# How mutations change a nanobody's predicted grip on a Bacillaceae HTH protein

The target is an HTH domain-containing protein from Bacillaceae, and the binder is a nanobody; residues are numbered straight along each chain.

Target: MKTLTERERSILFLLRRGKTYQTGKSIAILMGVSPRTIRNDVKALNRVLRNYGAEIVSKRGMGSLALH

Starting nanobody: QVQLQESGGGLVQAGGSLRLSCAASGTTFSIAIAGWYRQAPGKEREFVATIFANGFTRYADSVKGRFTISRDNAKNTVYLQMNSLKPEDTAVYYCAVLFFDPLGTPYWGQGTQVTVSS

In silico complex, binder last:
Amino acid sequence: MKTLTERERSILFLLRRGKTYQTGKSIAILMGVSPRTIRNDVKALNRVLRNYGAEIVSKRGMGSLALH
Amino acid sequence: QVQLQESGGGLVQAGGSLRLSCAASGTTFSIAIAGWYRQAPGKEREFVATIFANGFTRYADSVKGRFTISRDNAKNTVYLQMNSLKPEDTAVYYCAVLFFDPLGTPYWGQGTQVTVSS
Repeated sequence: MKTLTERERSILFLLRRGKTYQTGKSIAILMGVSPRTIRNDVKALNRVLRNYGAEIVSKRGMGSLALH
Repeated sequence: QVQLQESGGGLVQAGGSLRLSCAASGTTFSIAIAGWYRQAPGKEREFVATIFANGFTRYADSVKGRFTISRDNAKNTVYLQMNSLKPEDTAVYYCAVLFFDPLGTPYWGQGTQVTVSS
């Protein structure tokens, strides 16, 4: 898919503005979706971000997400 | 430090309306995500609505078309407009907020009771 969903765009917007990790569990809870849904969104985002030399990384498997 | 104060709950007849407010204080950081959640007696807390700083909103199917989440950045406040209320909407409503702060932890309000009578 070459177009991001609204949820994926919102996650990217959040991570672009944050200077620290944001927890995937917190995002999932606040959005009313499962943590697996957020992990899948991150995977889809990373497929797109790779084309621009960027990626979303997680910290030590804790579900903390940051854009590099 | 950070405090969330819900208000606007109360008793209302079916078909009526209420507007909930969630005012954030004790921080200079902007709201990144805010949401409303509810818990009826004997039930698990359920998602109601969420709003992102970029304007994205999402609603539970049970409230679509009746509830509207919004925010006022000048007041650092999040709202839930509840129209066409049903007895099934009776619950304690909680707000939760994730700020753009370095800690990245969500904060929860203490809840406000909404009771819808037939």

Every structure and every binding outcome below comes from a structure prediction model scoring the interface, not from a laboratory measurement.

1. The first candidate carries two mutations in CDR2, F56M and R58N. In the starting design, the binder's Phe56 rests against the target's Glu6, Arg7 and Ser10, while the side chain of its Arg58 hydrogen-bonds to the target's backbone at Met31 and Gly32. Is the F56M, R58N variant predicted to bind the target more strongly? No, it appears to bind more weakly. The model gives no trustworthy placement for either new side chain. One likely factor is that asparagine is shorter than arginine and less able to reach that backbone, though the two mutations can't be separated here.

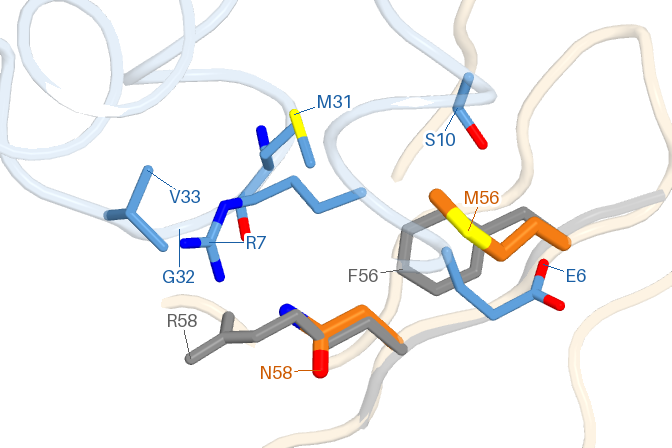
F56M and R58N laid onto the earlier design's pose, with the old side chains in gray, the new ones in orange and the target's Glu6, Arg7, Ser10, Met31, Gly32 and Val33 in blue. Only one of the repeated predictions is pictured each time, with dashes for its possible hydrogen bonds; the discussion ignores those that don't recur across predictions.

2. The next candidate combines T50V and N54L in CDR2 with F100W in CDR3. On the binder, Thr50 hydrogen-bonds through its side chain to the target's backbone at Leu30 and touches Met31. Asn54 hydrogen-bonds to the target's Ser10 and also contacts Phe13, and Phe100 lies against Leu14 and Arg17. Is the predicted binding lower or higher after T50V, N54L and F100W? Lower. The new contacts are unresolved, but valine has no hydroxyl, so it can't replace threonine's side-chain hydrogen bond. That probably contributes, without showing that the other two changes are harmless.

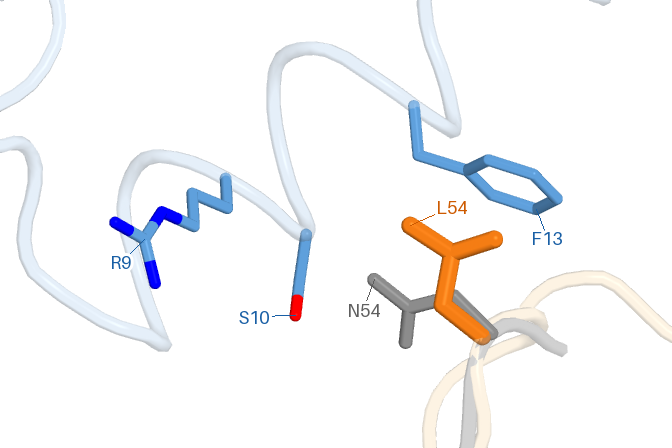
N54L laid onto the earlier design's pose, near the target's Arg9, Ser10 and Phe13.

3. Now a single mutation, V97Y, in CDR3. The binder's Val97 sits at the edge of the interface, with only marginal contact with the target's Leu30. Does the V97Y variant bind the target less well than the working design, by prediction? Yes, less well. Tyrosine is much larger than valine and adds a polar hydroxyl, but its position is not predicted with confidence. The contacts therefore don't explain the drop.

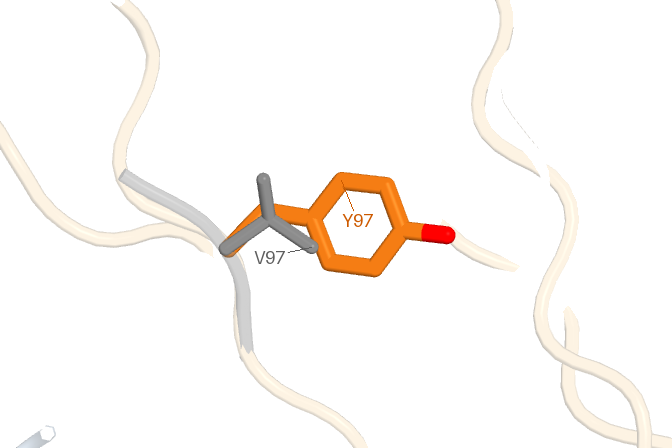
V97Y in CDR3, where no target residue is close enough to be drawn.

4. Another single mutation, F56Y, returns to CDR2. The binder's Phe56 still touches the target's Glu6, Arg7 and Ser10 before the change. Is the F56Y variant predicted to bind the target more strongly? Yes, much more strongly, and it becomes the working design. Tyr56 keeps all three contacts. Elsewhere, the binder's Phe52 gains contact with the target's Leu14, while Arg58 loses its hydrogen bond to the backbone of Gly32. A plausible reason for the gain is that tyrosine keeps the aromatic ring and adds a hydroxyl, which suits such polar and charged neighbors, although no new hydrogen bond appears.

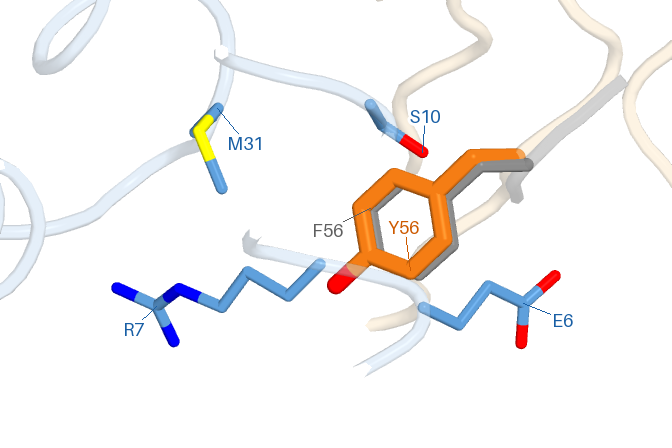
F56Y beside the target's Glu6, Arg7, Ser10 and Met31.

5. This candidate joins I33L in CDR1, Y56F in CDR2 and F99I in CDR3. On the binder, Ile33 nestles against the target's Leu14, Ile27 and Leu30. Tyr56 has the contacts just described, and Phe99 hydrogen-bonds to the target's Gln22 through its own backbone. Is the predicted binding lower or higher after I33L, Y56F and F99I? Much lower. None of the three replacements is placed reliably. Y56F removes the hydroxyl whose arrival, on its own, came with a large predicted gain, so it is a likely contributor; the shares of the other two remain unknown.

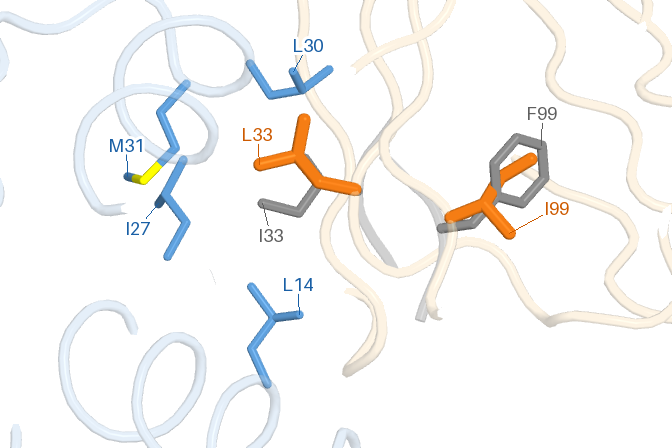
I33L and F99I laid onto the earlier design's pose, with the target's Leu14, Ile27, Leu30 and Met31.

6. Three mutations come together next: S30Y in CDR1, R58M in CDR2 and A96W in CDR3. The binder's Ser30 and Ala96 make only slight contact with the target, at Arg17 and Leu30 respectively. Arg58 hydrogen-bonds to the backbone of Met31, despite lying close to the target's Arg7, which has the same charge. Does the S30Y, R58M, A96W variant bind the target less well than the working design, by prediction? Yes, far less well. The new arrangement is uncertain. Methionine would remove the clash of like charges, but its side chain can't replace arginine's hydrogen bond, which may be the greater loss.

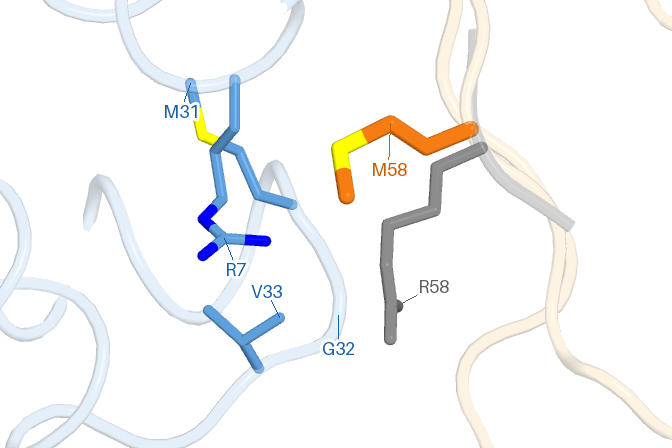
R58M near the target's Arg7, Met31, Gly32 and Val33.

7. A53Y is tested alone in CDR2. The binder's small Ala53 touches the target's Phe13. Is the A53Y variant predicted to bind the target more strongly? No, it appears to bind more weakly. Yet Tyr53 keeps the contact with Phe13 and adds both contact and a hydrogen bond with the target's Arg17. The binder's Arg58 also regains its hydrogen bond to the backbone of Gly32, while Phe52 loses contact with Leu14. On balance these contacts don't account for the weaker prediction, a reminder that more contacts need not mean a better design.

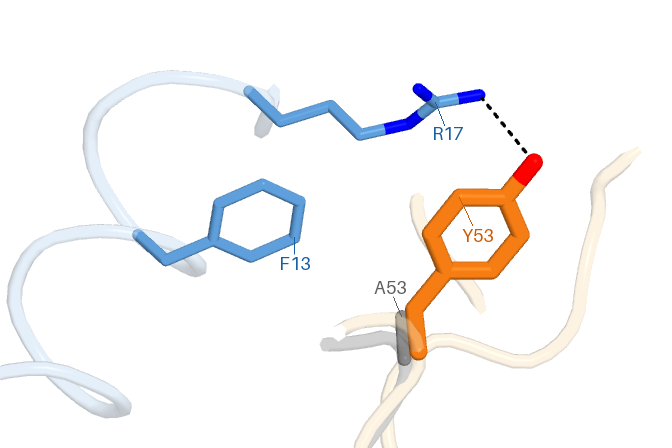
A53Y facing the target's Phe13 and Arg17.

8. F52H and Y56V in CDR2 are joined by L98R in CDR3. The binder's Phe52 is surrounded by the target's Ser10, Ile11, Leu14 and Met31; Tyr56 lies along Glu6, Arg7 and Ser10; and Leu98 touches Ser26. Is the predicted binding lower or higher after F52H, Y56V and L98R? Much lower. No dependable contacts emerge for the replacements. Y56V gives up both the ring and the hydroxyl at a position where tyrosine had looked favorable, which probably hurts, but the trial can't apportion the loss.

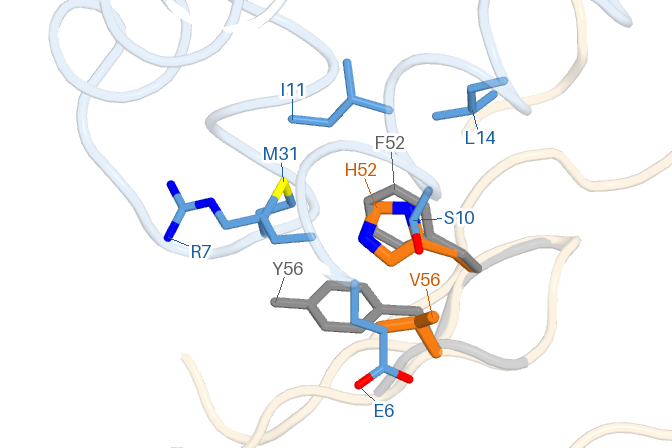
F52H and Y56V laid onto the earlier design's pose, among the target's Glu6, Arg7, Ser10, Ile11, Leu14 and Met31.

9. The next set is T50I and N54Y in CDR2, with P102A in CDR3. The binder's Thr50 holds its side-chain hydrogen bond to the backbone of the target's Leu30 and touches Met31. Asn54 hydrogen-bonds to Ser10 and contacts Phe13, and Pro102 touches Thr20. Does the T50I, N54Y, P102A variant bind the target less well than the working design, by prediction? Yes, far less well. The model is unsure where the new side chains go. Isoleucine, like valine before it, lacks the hydroxyl needed to keep threonine's hydrogen bond, a likely part of the problem.

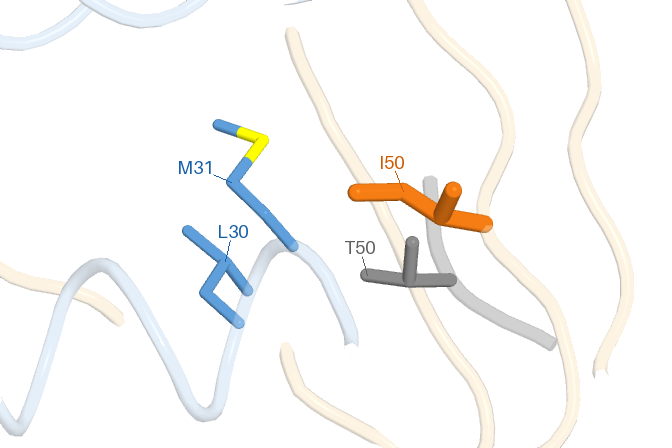
T50I beside the target's Leu30 and Met31.

10. Two neighboring CDR1 mutations, A32L and I33K, are paired with V97Y in CDR3. The binder's Ala32 only grazes the target's Leu14, and Val97 only grazes Leu30. Ile33, by contrast, is well engaged with Leu14, Ile27 and Leu30. Is the A32L, I33K, V97Y variant predicted to bind the target more strongly? No, it appears to bind much more weakly. The replacement contacts can't be read with confidence. Lysine puts a positive charge where the target offers three oily side chains, a probable mismatch. V97Y also looked unfavorable when tried alone.

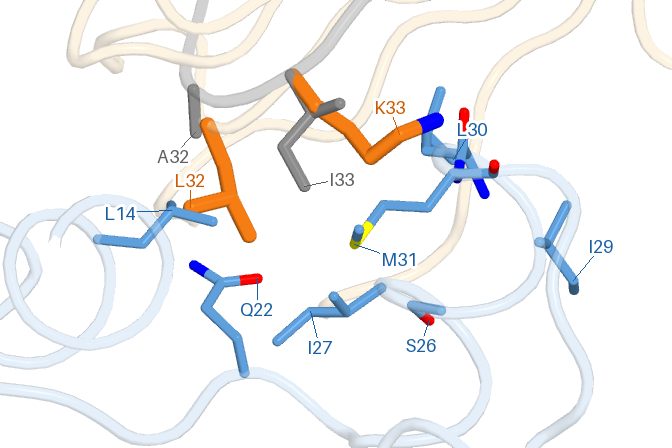
A32L and I33K laid onto the earlier design's pose, near the target's Leu14, Gln22, Ser26, Ile27, Ile29, Leu30 and Met31.

11. All three mutations now fall in CDR2: N54L, Y56W and R58Y. The binder's Asn54 hydrogen-bonds to the target's Ser10 and touches Phe13. Tyr56 contacts Glu6, Arg7 and Ser10, and Arg58 hydrogen-bonds to the backbone of Met31 while sitting near the like-charged Arg7. Is the predicted binding lower or higher after N54L, Y56W and R58Y? Much lower. The new side chains have no settled positions. Tryptophan keeps an aromatic character at position 56 but is bulkier and lacks tyrosine's hydroxyl, which may matter; the individual effects stay hidden.

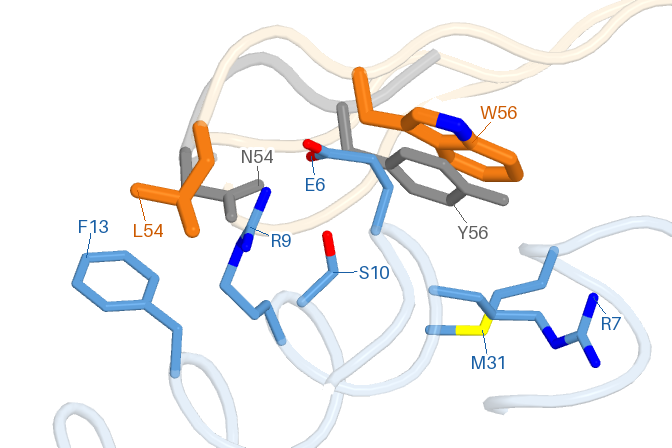
N54L and Y56W near the target's Glu6, Arg7, Arg9, Ser10, Phe13 and Met31.

12. Here F52W in CDR2 meets A96R and F100Y in CDR3. The binder's Phe52 fills a space among the target's Ser10, Ile11, Leu14 and Met31. Ala96 makes slight contact with Leu30, and Phe100 rests on Leu14 and Arg17. Does the F52W, A96R, F100Y variant bind the target less well than the working design, by prediction? Yes, far less well. Its new contacts are not reliably defined. Arginine at position 96, like the tryptophan tried there earlier, is much larger than alanine, so crowding is one possible cause.

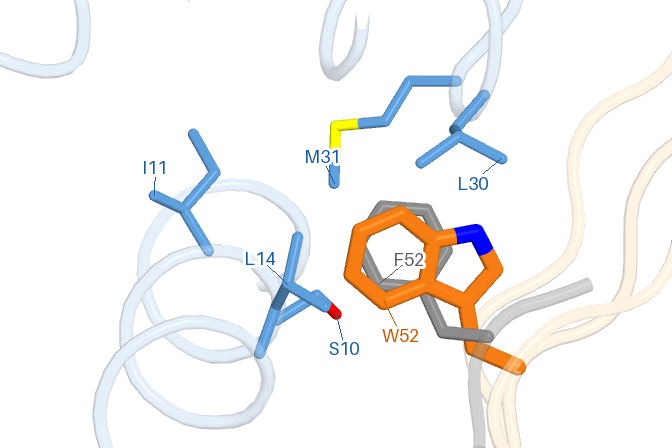
F52W among the target's Ser10, Ile11, Leu14, Leu30 and Met31.

13. I33M in CDR1 is combined with N54L in CDR2. The binder's Ile33 touches the target's Leu14, Ile27 and Leu30; Asn54 hydrogen-bonds to Ser10 and contacts both Ser10 and Phe13. Is the I33M, N54L variant predicted to bind the target more strongly? Yes, it appears to bind more strongly, and both mutations are carried forward. Met33 keeps its three contacts and adds Met31. Leu54 keeps Phe13 but gives up Ser10 and the hydrogen bond. Around them, the binder's Phe52 gains Ile27, Phe100 gains Phe13 and Leu103 gains Arg17. In exchange, Tyr37 loses a hydrogen bond to the backbone of Ile29, Tyr56 loses Ser10 and Trp108 loses Ile29. The added oily contact probably outweighs these losses, but the credit belongs to the pair.

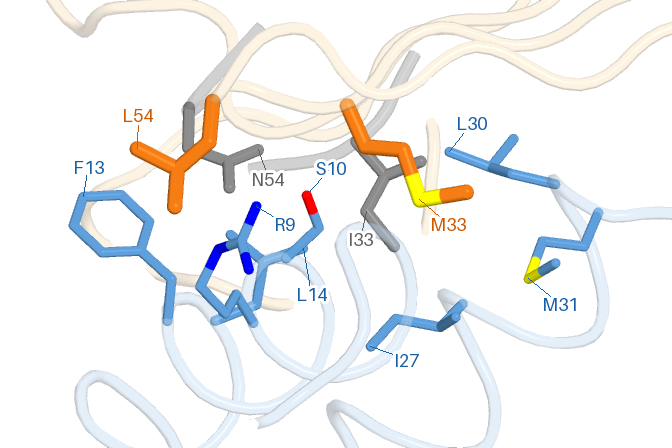
I33M and N54L with the target's Arg9, Ser10, Phe13, Leu14, Ile27, Leu30 and Met31.

14. F29S in CDR1, A53Y in CDR2 and P102N in CDR3 form the next candidate. The binder's Phe29 and Pro102 have no steady contact with the target, while Ala53 touches Phe13. Is the predicted binding lower or higher after F29S, A53Y and P102N? Higher, so all three mutations join the working design. Tyr53 contacts Phe13, and positions 29 and 102 still have no steady contact. The binder's Tyr37 stops touching Leu30 and moves its side-chain hydrogen bonding from that residue's backbone to the backbone of Ile29 and Gly32; Ala96 now touches Leu30. A53Y looked unfavorable alone, but its surroundings now include Met33 and Leu54 as well as two new partners. Which of these makes the difference is unresolved.

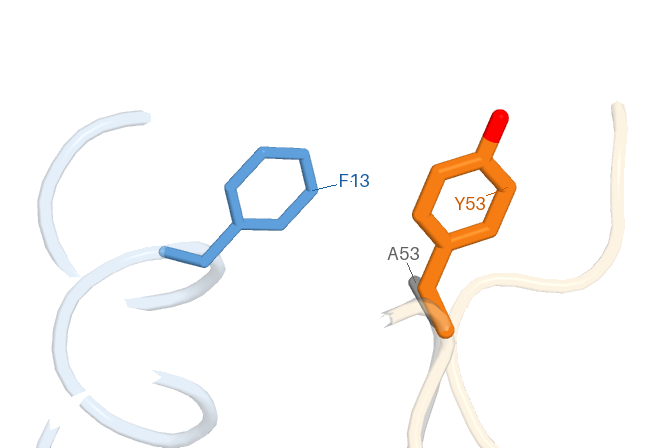
A53Y against the target's Phe13.

15. F52Y in CDR2 is tried with G104P in CDR3. The binder's Phe52 now touches the target's Ser10, Ile11, Leu14, Ile27 and Met31, and Gly104 hydrogen-bonds to Ser26 through its own backbone. Does the F52Y, G104P variant bind the target less well than the working design, by prediction? Yes, far less well. The model offers no firm view of either replacement. Proline is much more rigid than glycine, so it may disturb the backbone where that hydrogen bond forms, though F52Y could be responsible too.

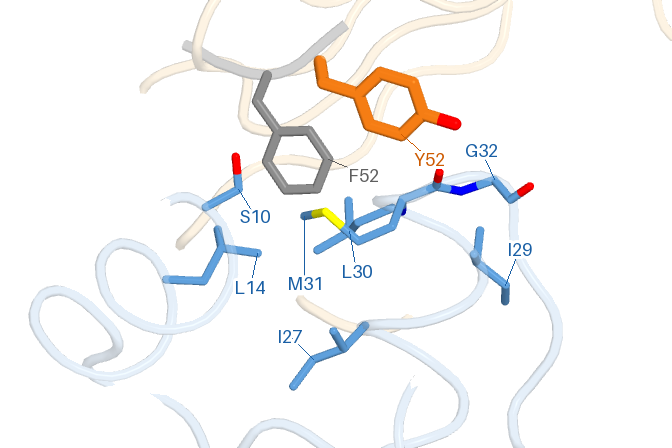
F52Y near the target's Ser10, Leu14, Ile27, Ile29, Leu30, Met31 and Gly32.

16. L54Y in CDR2 comes with L98V and F100H in CDR3. The binder's Leu54 touches the target's Phe13, Leu98 touches Ser26 and Leu30, and Phe100 touches Phe13 and Arg17. Is the L54Y, L98V, F100H variant predicted to bind the target more strongly? No, it appears to bind much more weakly. Tyr54 keeps Phe13, Val98 keeps Leu30 but loses Ser26, and His100 keeps Phe13 but loses Arg17. The smaller valine and more polar histidine may fill their sites less well, yet the lost contacts seem modest for so large a drop.

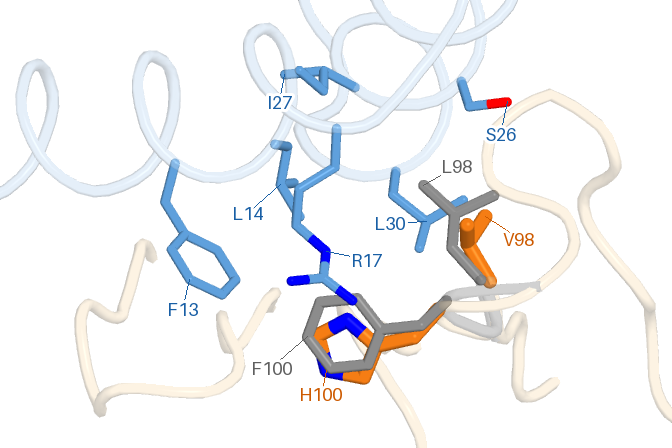
L54Y's companions L98V and F100H, with the target's Phe13, Leu14, Arg17, Ser26, Ile27 and Leu30.

The best design overall is the one that emerged from the fourteenth candidate. It differs from the start by F29S, I33M, A53Y, N54L, F56Y and P102N, and is predicted to bind far more strongly.

Best design: QVQLQESGGGLVQAGGSLRLSCAASGTTSSIAMAGWYRQAPGKEREFVATIFYLGYTRYADSVKGRFTISRDNAKNTVYLQMNSLKPEDTAVYYCAVLFFDNLGTPYWGQGTQVTVSS

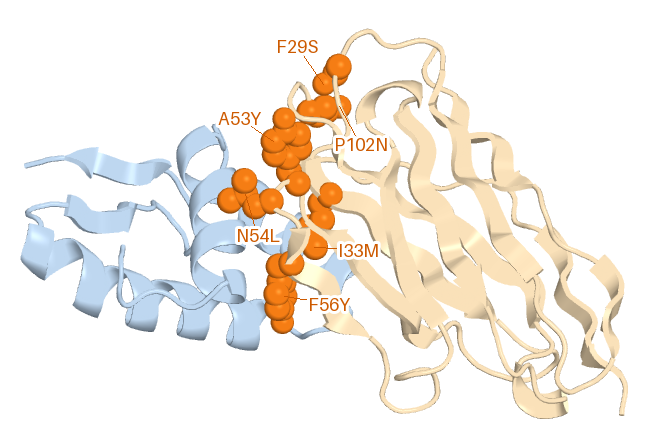
The whole complex, with the target in pale blue, the binder in pale orange and the side chains that differ from the start as orange spheres.

What does this target want from a binder? The predictions favor an oily center with polar support around it. At binder position 33, a flexible, uncharged methionine suits the target's Leu14, Ile27, Leu30 and Met31; leucine and lysine appeared only in weaker combinations. Position 52 favors phenylalanine: histidine, tryptophan and tyrosine all came in much weaker sets, though never alone.

Position 56 gives the clearest lesson. Tyrosine is favored beside the target's Glu6 and Arg7, and its gain over phenylalanine was seen in isolation. Next to it, Leu54 and Tyr53 can both face the target's Phe13, but their value seems to depend on context: each also appeared in a weaker candidate.

For polar support, the predictions favor keeping Thr50 and Arg58, whose side chains hydrogen-bond to the target's backbone. Every replacement tried at either position accompanied a loss, always alongside other mutations. In CDR3, Leu98, Phe100 and Gly104 are best left alone on present evidence, with the same caution.

What to avoid is bulk at position 97, where tyrosine looked unfavorable by itself, and probably at position 96. Charge in the oily center and the loss of side-chain hydrogen bonds to the target's backbone also look risky. Finally, a mutation that fails in one setting may deserve another test once its neighbors change, as A53Y shows.